User: The target is 7,8-dihydroneopterin aldolase from Moraxellaceae, an enzyme of folate synthesis, and the binder is a nanobody. What is the site like?

Target sequence: MDKVLIEGLRVNAVIGVFDWERQIEQPILIDIVMLVDTRAAAVSDDLNDAVNYALASEQITELTQSLQPQLLETLADRLAEMLLNNYPTVESVQVRVKKPLAVKSAQAVGIEIIRERHALLARSGK

Starting nanobody: QVQLQESGGGLVQAGSSLRLACAATGSISSLRYMGWYRQAPGKQRGMVAIIWEGGNGFYADSVKGRFTISRDNAKNTVYLQMNSLKPEDTATYYCHARVREPGSGFGDFSSYWGQGTQVTVSS

Predicted starting complex, target first:
């Protein structure tokens, strides 16, 4: 299965459980891998047949800033749900979200999840 | 610049429905994102529902199955259909839009907000 990638997407957003975190924006680093068949786009050379990664990156940024989540787990799960909903040809999405400033001695801390379309459909009852 | 005008708020009994509308005017050619937020007394403003140009909605867990966001691109209007209203849905509801400014860096959006419309749900 082919991969569409978004690597190193930097989003400043409110995230965290502490009161001081709720009052500031922090950098969040986001990496996305979308599993999708790219053959139709390769034949047509038509953006409508491809995953528009520029648009997807805007949607990721907007949702991250809109959600203001407490946990990285919540953010990653919601980003995966959004991408599967907005891009019907994508079969699976891997989401990695990191806080580069959370632990001074680390380059970053974070989580990485994988979500598949059939699991999403089972959760929604479709 | 974009101007947002909300309508449809009011006082209703629990279990009732309301439909909010938000009309966008001005420089709307790059308007790809609209949404509804709400702020209840003693709480922070939070996302209720958002909709992208493609017509897919995304919802806060507290409203899934009860609220539906939709968009009429011909009228540049977003709607929030609110069914099975509960007292905890009482809040000021704000329309929100984001526009990527020409020549700006990635992730640099201008936010536009409506003035808010009050929804009050009594027991």
């Amino acid at each position: 299965m082919d991969k569409v990638l978004i690597e190193g997407l930097r989003v400043n957003a409110v995230i965290g459980v502490f009161d001081w975190e709720r009052q500031i924006e922090q950098p969040i680093l986001i990496d996305i891998v979308m599993l999708v068949d790219t053959r139709a786009a390769a034949v047509s050379d038509d953006l409508n047949d491809a995953v528009n990664y520029a648009l997807a990156s805007e949607q990721i940024t907007e949702l991250t800033q809109s959600l203001q989540p407490q946990l990285l787990e919540t953010l990653a799960d919601r980003l995966a749900e959004m991408l599967l909903n907005n891009y019907p040809t994508v079969e699976s999405v891997q989401v990695r979200v990191k806080k580069p400033l959370a632990v001074k001695s680390a380059q970053a801390v974070g989580i990485e999840i994988i979500r598949e379309r059939h699991a999403l459909l089972a959760r929604s009852g479709k | 610049q974009v101007q947002l005008q909300e309508s449809g708020g009011g006082l209703v009994q629990a279990g009732s429905s309301l439909r909010l509308a938000c009309a966008a005017t001005g420089s709307i050619s790059s308007l790809r994102y609209m949404g509804w937020y709400r702020q209840a007394p003693g709480k922070q403003r939070g996302m209720v529902a958002i909709i992208w140009e493609g017509g897919n909605g995304f919802y806060a867990d507290s409203v899934k199955g009860r609220f539906t966001i939709s968009r009429d691109n011909a009228k540049n209007t977003v709607y929030l259909q609110m069914n099975s209203l509960k007292p905890e849905d009482t809040a000021t509801y704000y329309c929100h839009a984001r526009v990527r400014e020409p020549g700006s860096g990635f992730g640099d959006f201008s936010s536009y907000w409506g003035q808010g419309t009050q929804v009050t749900v009594s027991s």

Reply: It is a helical surface where the target's nonpolar L63 and M82 lie among charged E58, E62, R78 and E81 and polar Q59, S66 and N86. Numbering is sequential along each chain, without an antibody scheme. All structures and effects on binding here are computed, not measured.

User: Does R to N at position 98 of the nanobody compromise recognition of the target?

Reply: Yes, predicted recognition is severely compromised. In CDR3, R98 hydrogen bonds to target Q65, whereas the new design has no reliable placement on the target. Asparagine may be too short, and it gives up a positive charge near an acidic surface. The starting nanobody remains the parent sequence.

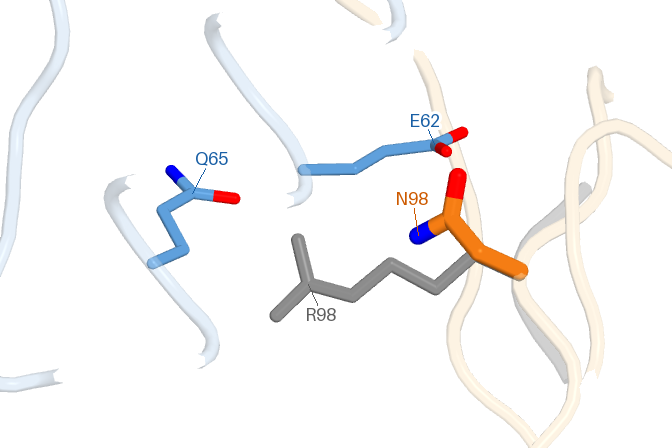
R to N at position 98, overlaid on the earlier pose, with the old side chain gray, the new one orange and target E62 and Q65 blue. Dashes in these pictures mark polar contacts in a single prediction; a bond that most other predictions lack is treated as absent in the text.

User: How does binding shift, if at all, with N to K at position 56 plus F to M at position 58?

Reply: It is predicted to shift sharply downward, so both CDR2 replacements are dropped. Binder N56 hydrogen bonds to target N86 and the N85 backbone, while F58 rests against target L63, R78, E81 and M82. No dependable complex emerges afterward. Losing the ring may hurt, but the two effects cannot be separated.

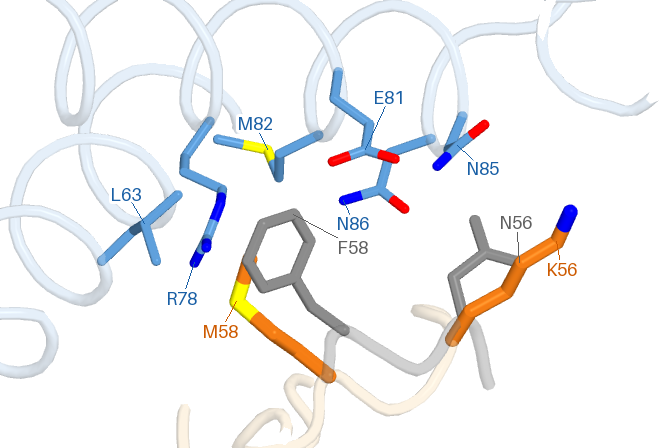
N to K at position 56 and F to M at position 58, with target L63, R78, E81, M82, N85 and N86.

User: Does the nanobody bind better with W to R at position 52?

Reply: No, it is expected to bind far worse, and W52 stays. This CDR2 tryptophan lies against target Q59 and M82 and hydrogen bonds to E62. The arginine design finds no convincing fit, suggesting that a charge complementary to E62 cannot substitute for the broad ring.

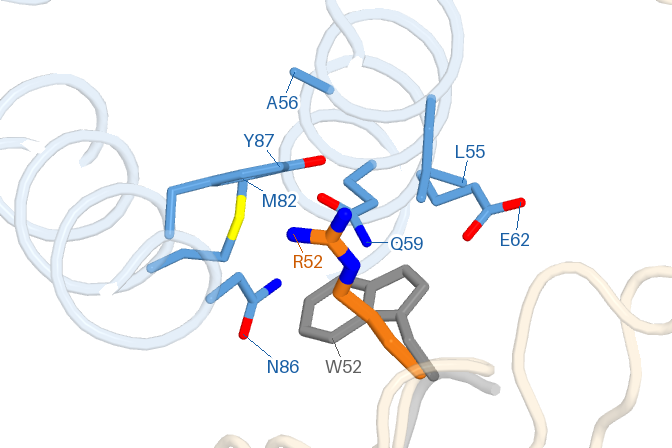
W to R at position 52, overlaid on the earlier pose, with target residues including Q59, E62 and M82.

User: Would F to W at position 58 bind more weakly than the parent sequence, or more strongly?

Reply: Much more weakly, the prediction says, so F58 is retained. Its packing against target L63, R78, E81 and M82 gives way to an uncertain arrangement. Tryptophan is also aromatic, so size or shape probably matters here.

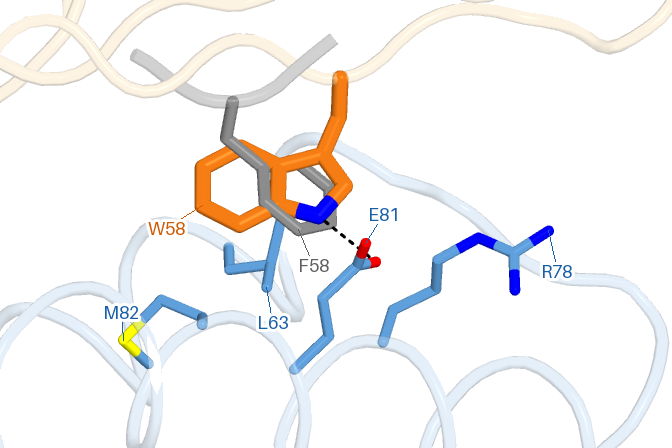
F to W at position 58, with target L63, R78, E81 and M82.

User: I only have budget for designs that improve binding. Does F to Y at position 58 with R to S at position 98 qualify?

Reply: It doesn't; computed binding falls steeply, and neither is kept. The model cannot place this design reliably. Tyrosine adds a hydroxyl to the ring facing target L63 and M82, and serine probably cannot reach target Q65. Either could be responsible.

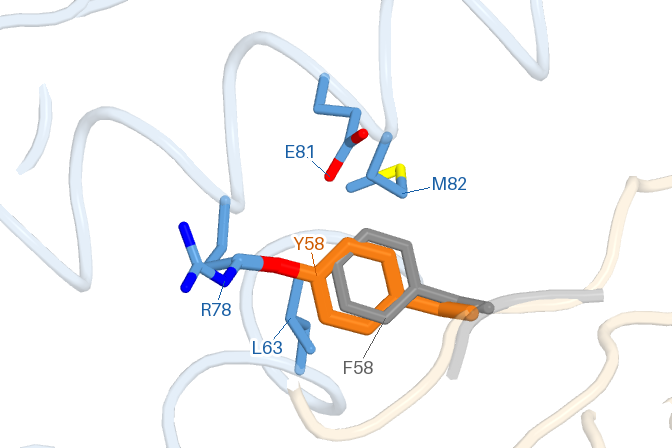
F to Y at position 58, with target L63, R78, E81 and M82.

User: Does F to L at position 109 compromise recognition?

Reply: No, predicted recognition is essentially unaffected, and the parent sequence stands. F109 in CDR3 lies against target E58, T61 and E62, whereas leucine only grazes E58. Binder F106 also loses its packing against target S57 and E58, and R98 its hydrogen bond to target Q65. These contacts therefore seem dispensable.

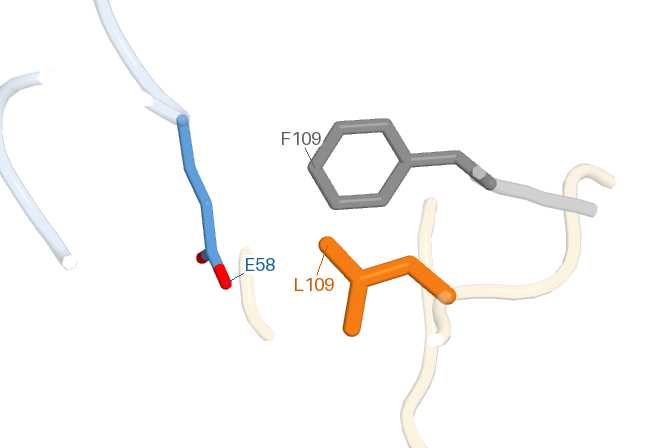
F to L at position 109, with the old binder overlaid on the new pose beside target E58.

User: How does binding shift with W to L at position 52 and F to R at position 106?

Reply: It shifts far downward in the model, and both are discarded. Binder W52 covers target Q59 and M82, and F106 in CDR3 meets target L9, S57 and E58; their replacements yield no trustworthy structure. Losing tryptophan is a plausible cause, given the earlier arginine result at 52, but this design does not isolate it.

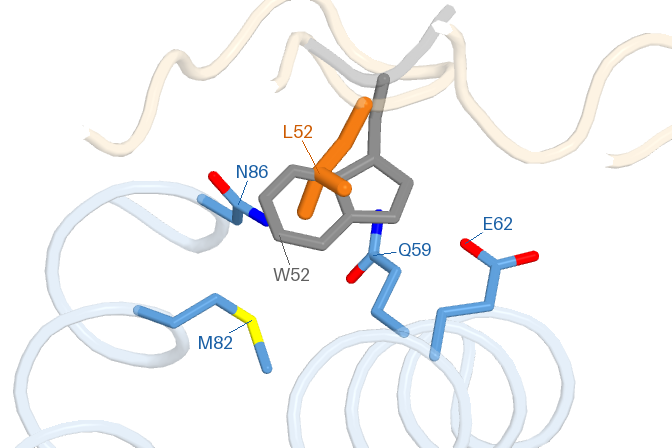
W to L at position 52, overlaid on the earlier pose, with target Q59, E62, M82 and N86.

User: Is binding better with I to L at position 50?

Reply: No, it is predicted to be about the same, so I50 stays. This CDR2 isoleucine just brushes target L63. Leucine settles against target S66, while binder N56 loses its packing against target N86. Either nonpolar shape appears acceptable.

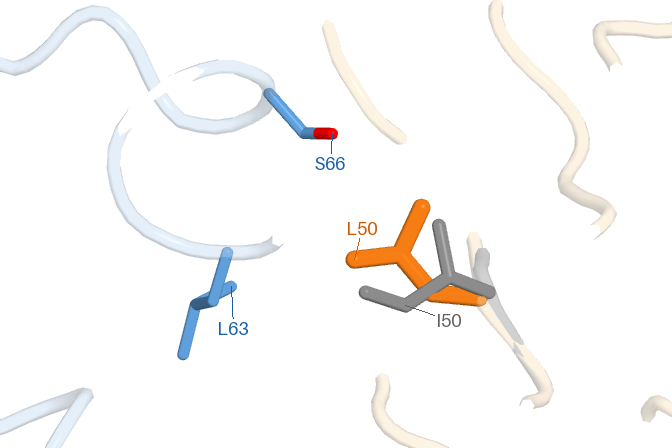
I to L at position 50, with target L63 and S66.

User: Would R to L at position 98 make binding weaker or stronger?

Reply: Far weaker, by prediction, and it is not adopted. The arginine reaches target Q65, while the leucine design has no well-defined position. Since that hydrogen bond disappears harmlessly in the position 109 design, loss of positive charge is the likelier explanation.

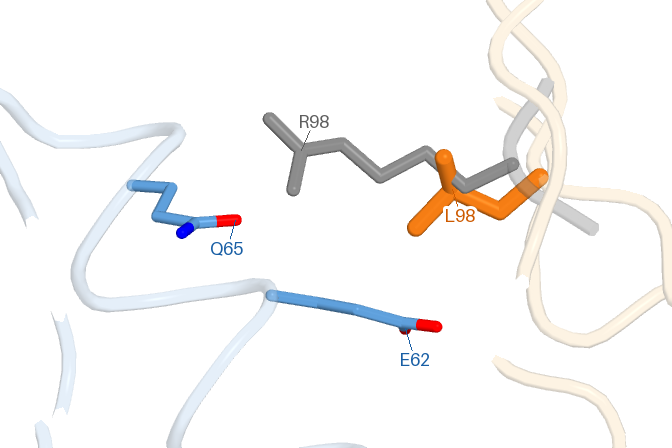
R to L at position 98, overlaid on the earlier pose, with target E62 and Q65.

User: Does G to T at position 57 qualify for my budget?

Reply: It qualifies; predicted binding goes up, and this becomes the parent sequence. The CDR2 glycine has no consistent target contact, and threonine only skims target N86. Meanwhile binder N56 loses its hydrogen bond to N86, and F109 its packing against target E58. The contacts do not explain the gain, though threonine might stiffen the loop.

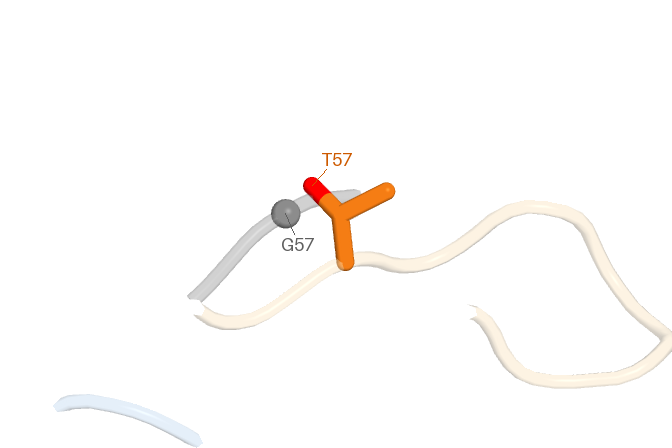
G to T at position 57, with no target residue near enough to be drawn.

User: Does N to D at position 56 compromise recognition?

Reply: Yes, modelled recognition suffers greatly, so N56 stays. In the current parent sequence it hydrogen bonds to target Q59 and leans on N86; with aspartate, no credible complex forms. Aspartate is similar in size, but its side chain cannot donate a hydrogen bond, and its charge may suit this acidic site poorly.

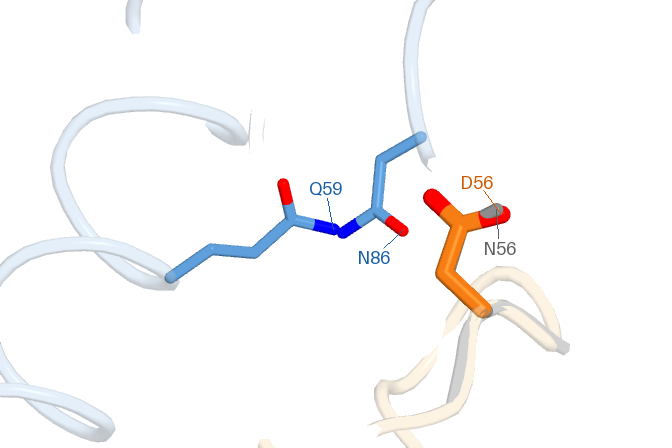
N to D at position 56, overlaid on the earlier pose, with target Q59 and N86.

User: How does binding shift with Y to L at position 33 and R to K at position 98?

Reply: It shifts strongly upward in the prediction, and both enter the parent sequence. Leucine in CDR1 packs against target E62, as tyrosine does. Lysine trades arginine's hydrogen bond to target Q65 for a salt bridge with E62, and binder W52 gains packing against target L63. Charge pairing and a closer fit may both help, but neither replacement can be credited alone.

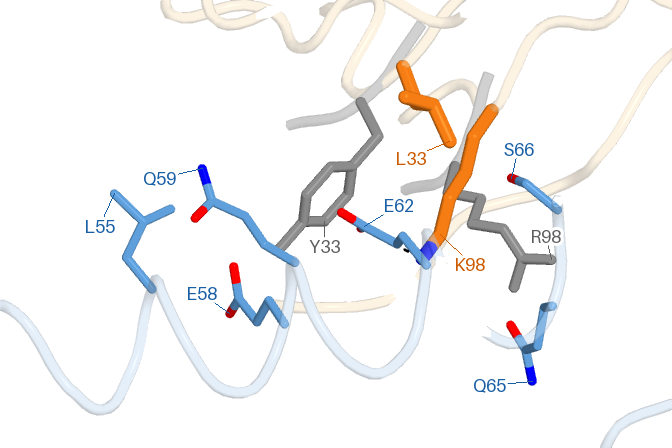
Y to L at position 33 and R to K at position 98, with target residues including E62, Q65 and S66.

User: Does it bind better with L to D at position 33 and K to R at position 98?

Reply: No, computed binding is far worse, so L33 and K98 remain. Both contact target E62, whereas the new design cannot be positioned with confidence. Arginine is tolerated in earlier designs, so repulsion between aspartate and E62 is a reasonable suspicion, though it is not tested separately.

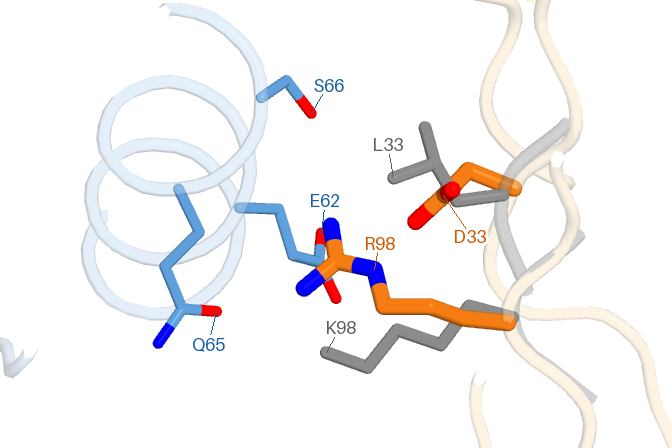
L to D at position 33 and K to R at position 98, overlaid on the earlier pose, with target E62, Q65 and S66.

User: Would G to N at position 54 bind more weakly than the parent sequence, or more strongly?

Reply: More strongly, according to the model, and it is carried forward. This CDR2 glycine makes no lasting contact, and asparagine only lightly meets target L55 and Q59. Such marginal contact does not clearly account for the improvement.

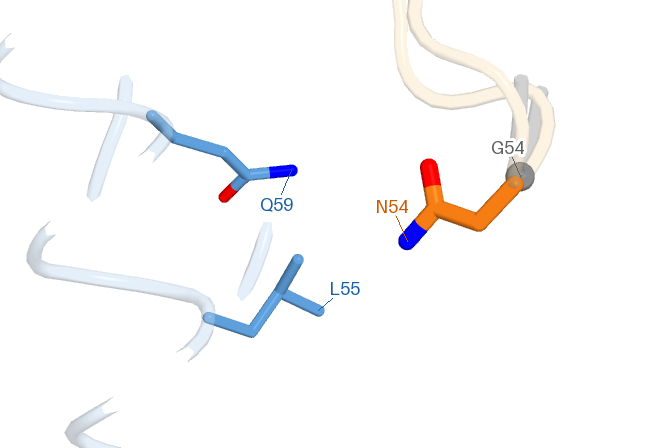
G to N at position 54, with target L55 and Q59.

User: Does R to K at position 32 with N to Q at position 56 earn a place in my budget?

Reply: It doesn't; predicted binding is flat, and neither is kept. R32 in CDR1 packs against target E58 and E62 and forms salt bridges with them, while lysine keeps only the bridge to E58. Glutamine preserves the contacts with target Q59 and N86 and adds a hydrogen bond to the N86 backbone. Both changes conserve the chemistry, which may explain the tolerance.

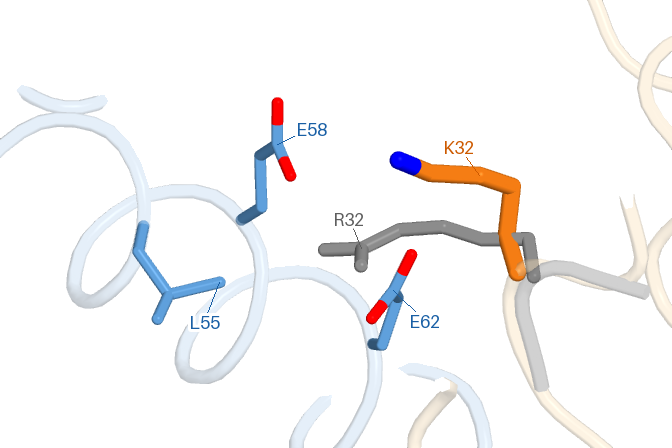
R to K at position 32, with target L55, E58 and E62.

User: Does N to Q at position 56 alone compromise recognition?

Reply: No, recognition is expected to be about the same, and the parent sequence is unchanged. Like asparagine, glutamine hydrogen bonds to target Q59 and rests on N86, and its added bond to the N86 backbone brings no evident benefit. This suggests that lysine at binder position 32 is also roughly neutral.

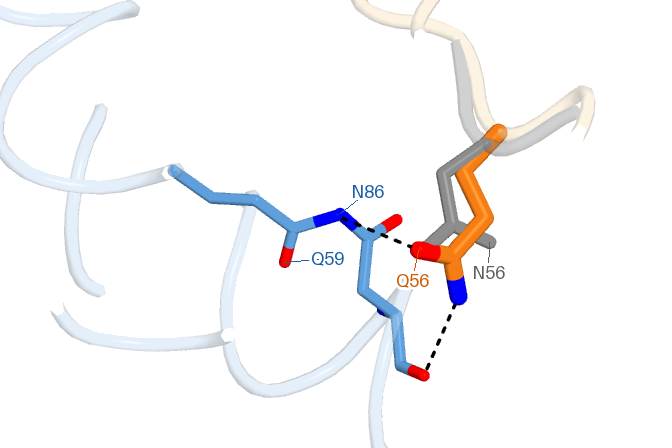
N to Q at position 56, with target Q59 and N86.

User: Which design is best overall, and what does this target want from a binder?

Reply: The best combines Y to L at position 33, G to N at position 54, G to T at position 57 and R to K at position 98. Its predicted binding is far better than the start's, with a confidently modelled interface.

Final sequence: QVQLQESGGGLVQAGSSLRLACAATGSISSLRLMGWYRQAPGKQRGMVAIIWENGNTFYADSVKGRFTISRDNAKNTVYLQMNSLKPEDTATYYCHAKVREPGSGFGDFSSYWGQGTQVTVSS

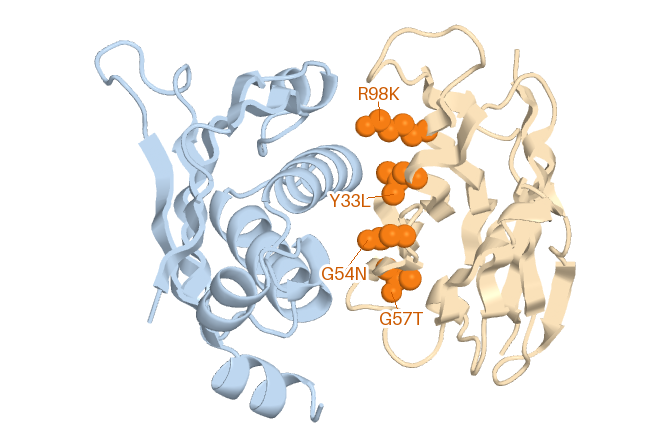
The whole final complex, with the target pale blue, the binder pale orange and side chains that differ from the start as orange spheres.

The predictions favor an aromatic core in CDR2, with W52 against target Q59, E62, L63 and M82, and F58 against target L63, R78, E81 and M82. Around target E58 and E62, they favor positive side chains at binder positions 32 and 98, particularly K98 paired with nonpolar L33. They also favor a neutral amide at binder position 56, along with N54 and T57, whose benefits remain unexplained.

The framework contributes contacts that no replacement tests: binder Y37 and M47 meet target S66, while D61 and K64 form salt bridges with target R78 and E81, respectively. Binder positions 50 and 109 accept leucine without gain.

The predictions argue against replacing W52 or F58, removing the positive charge at 98, or placing aspartate at 56 and probably at 33.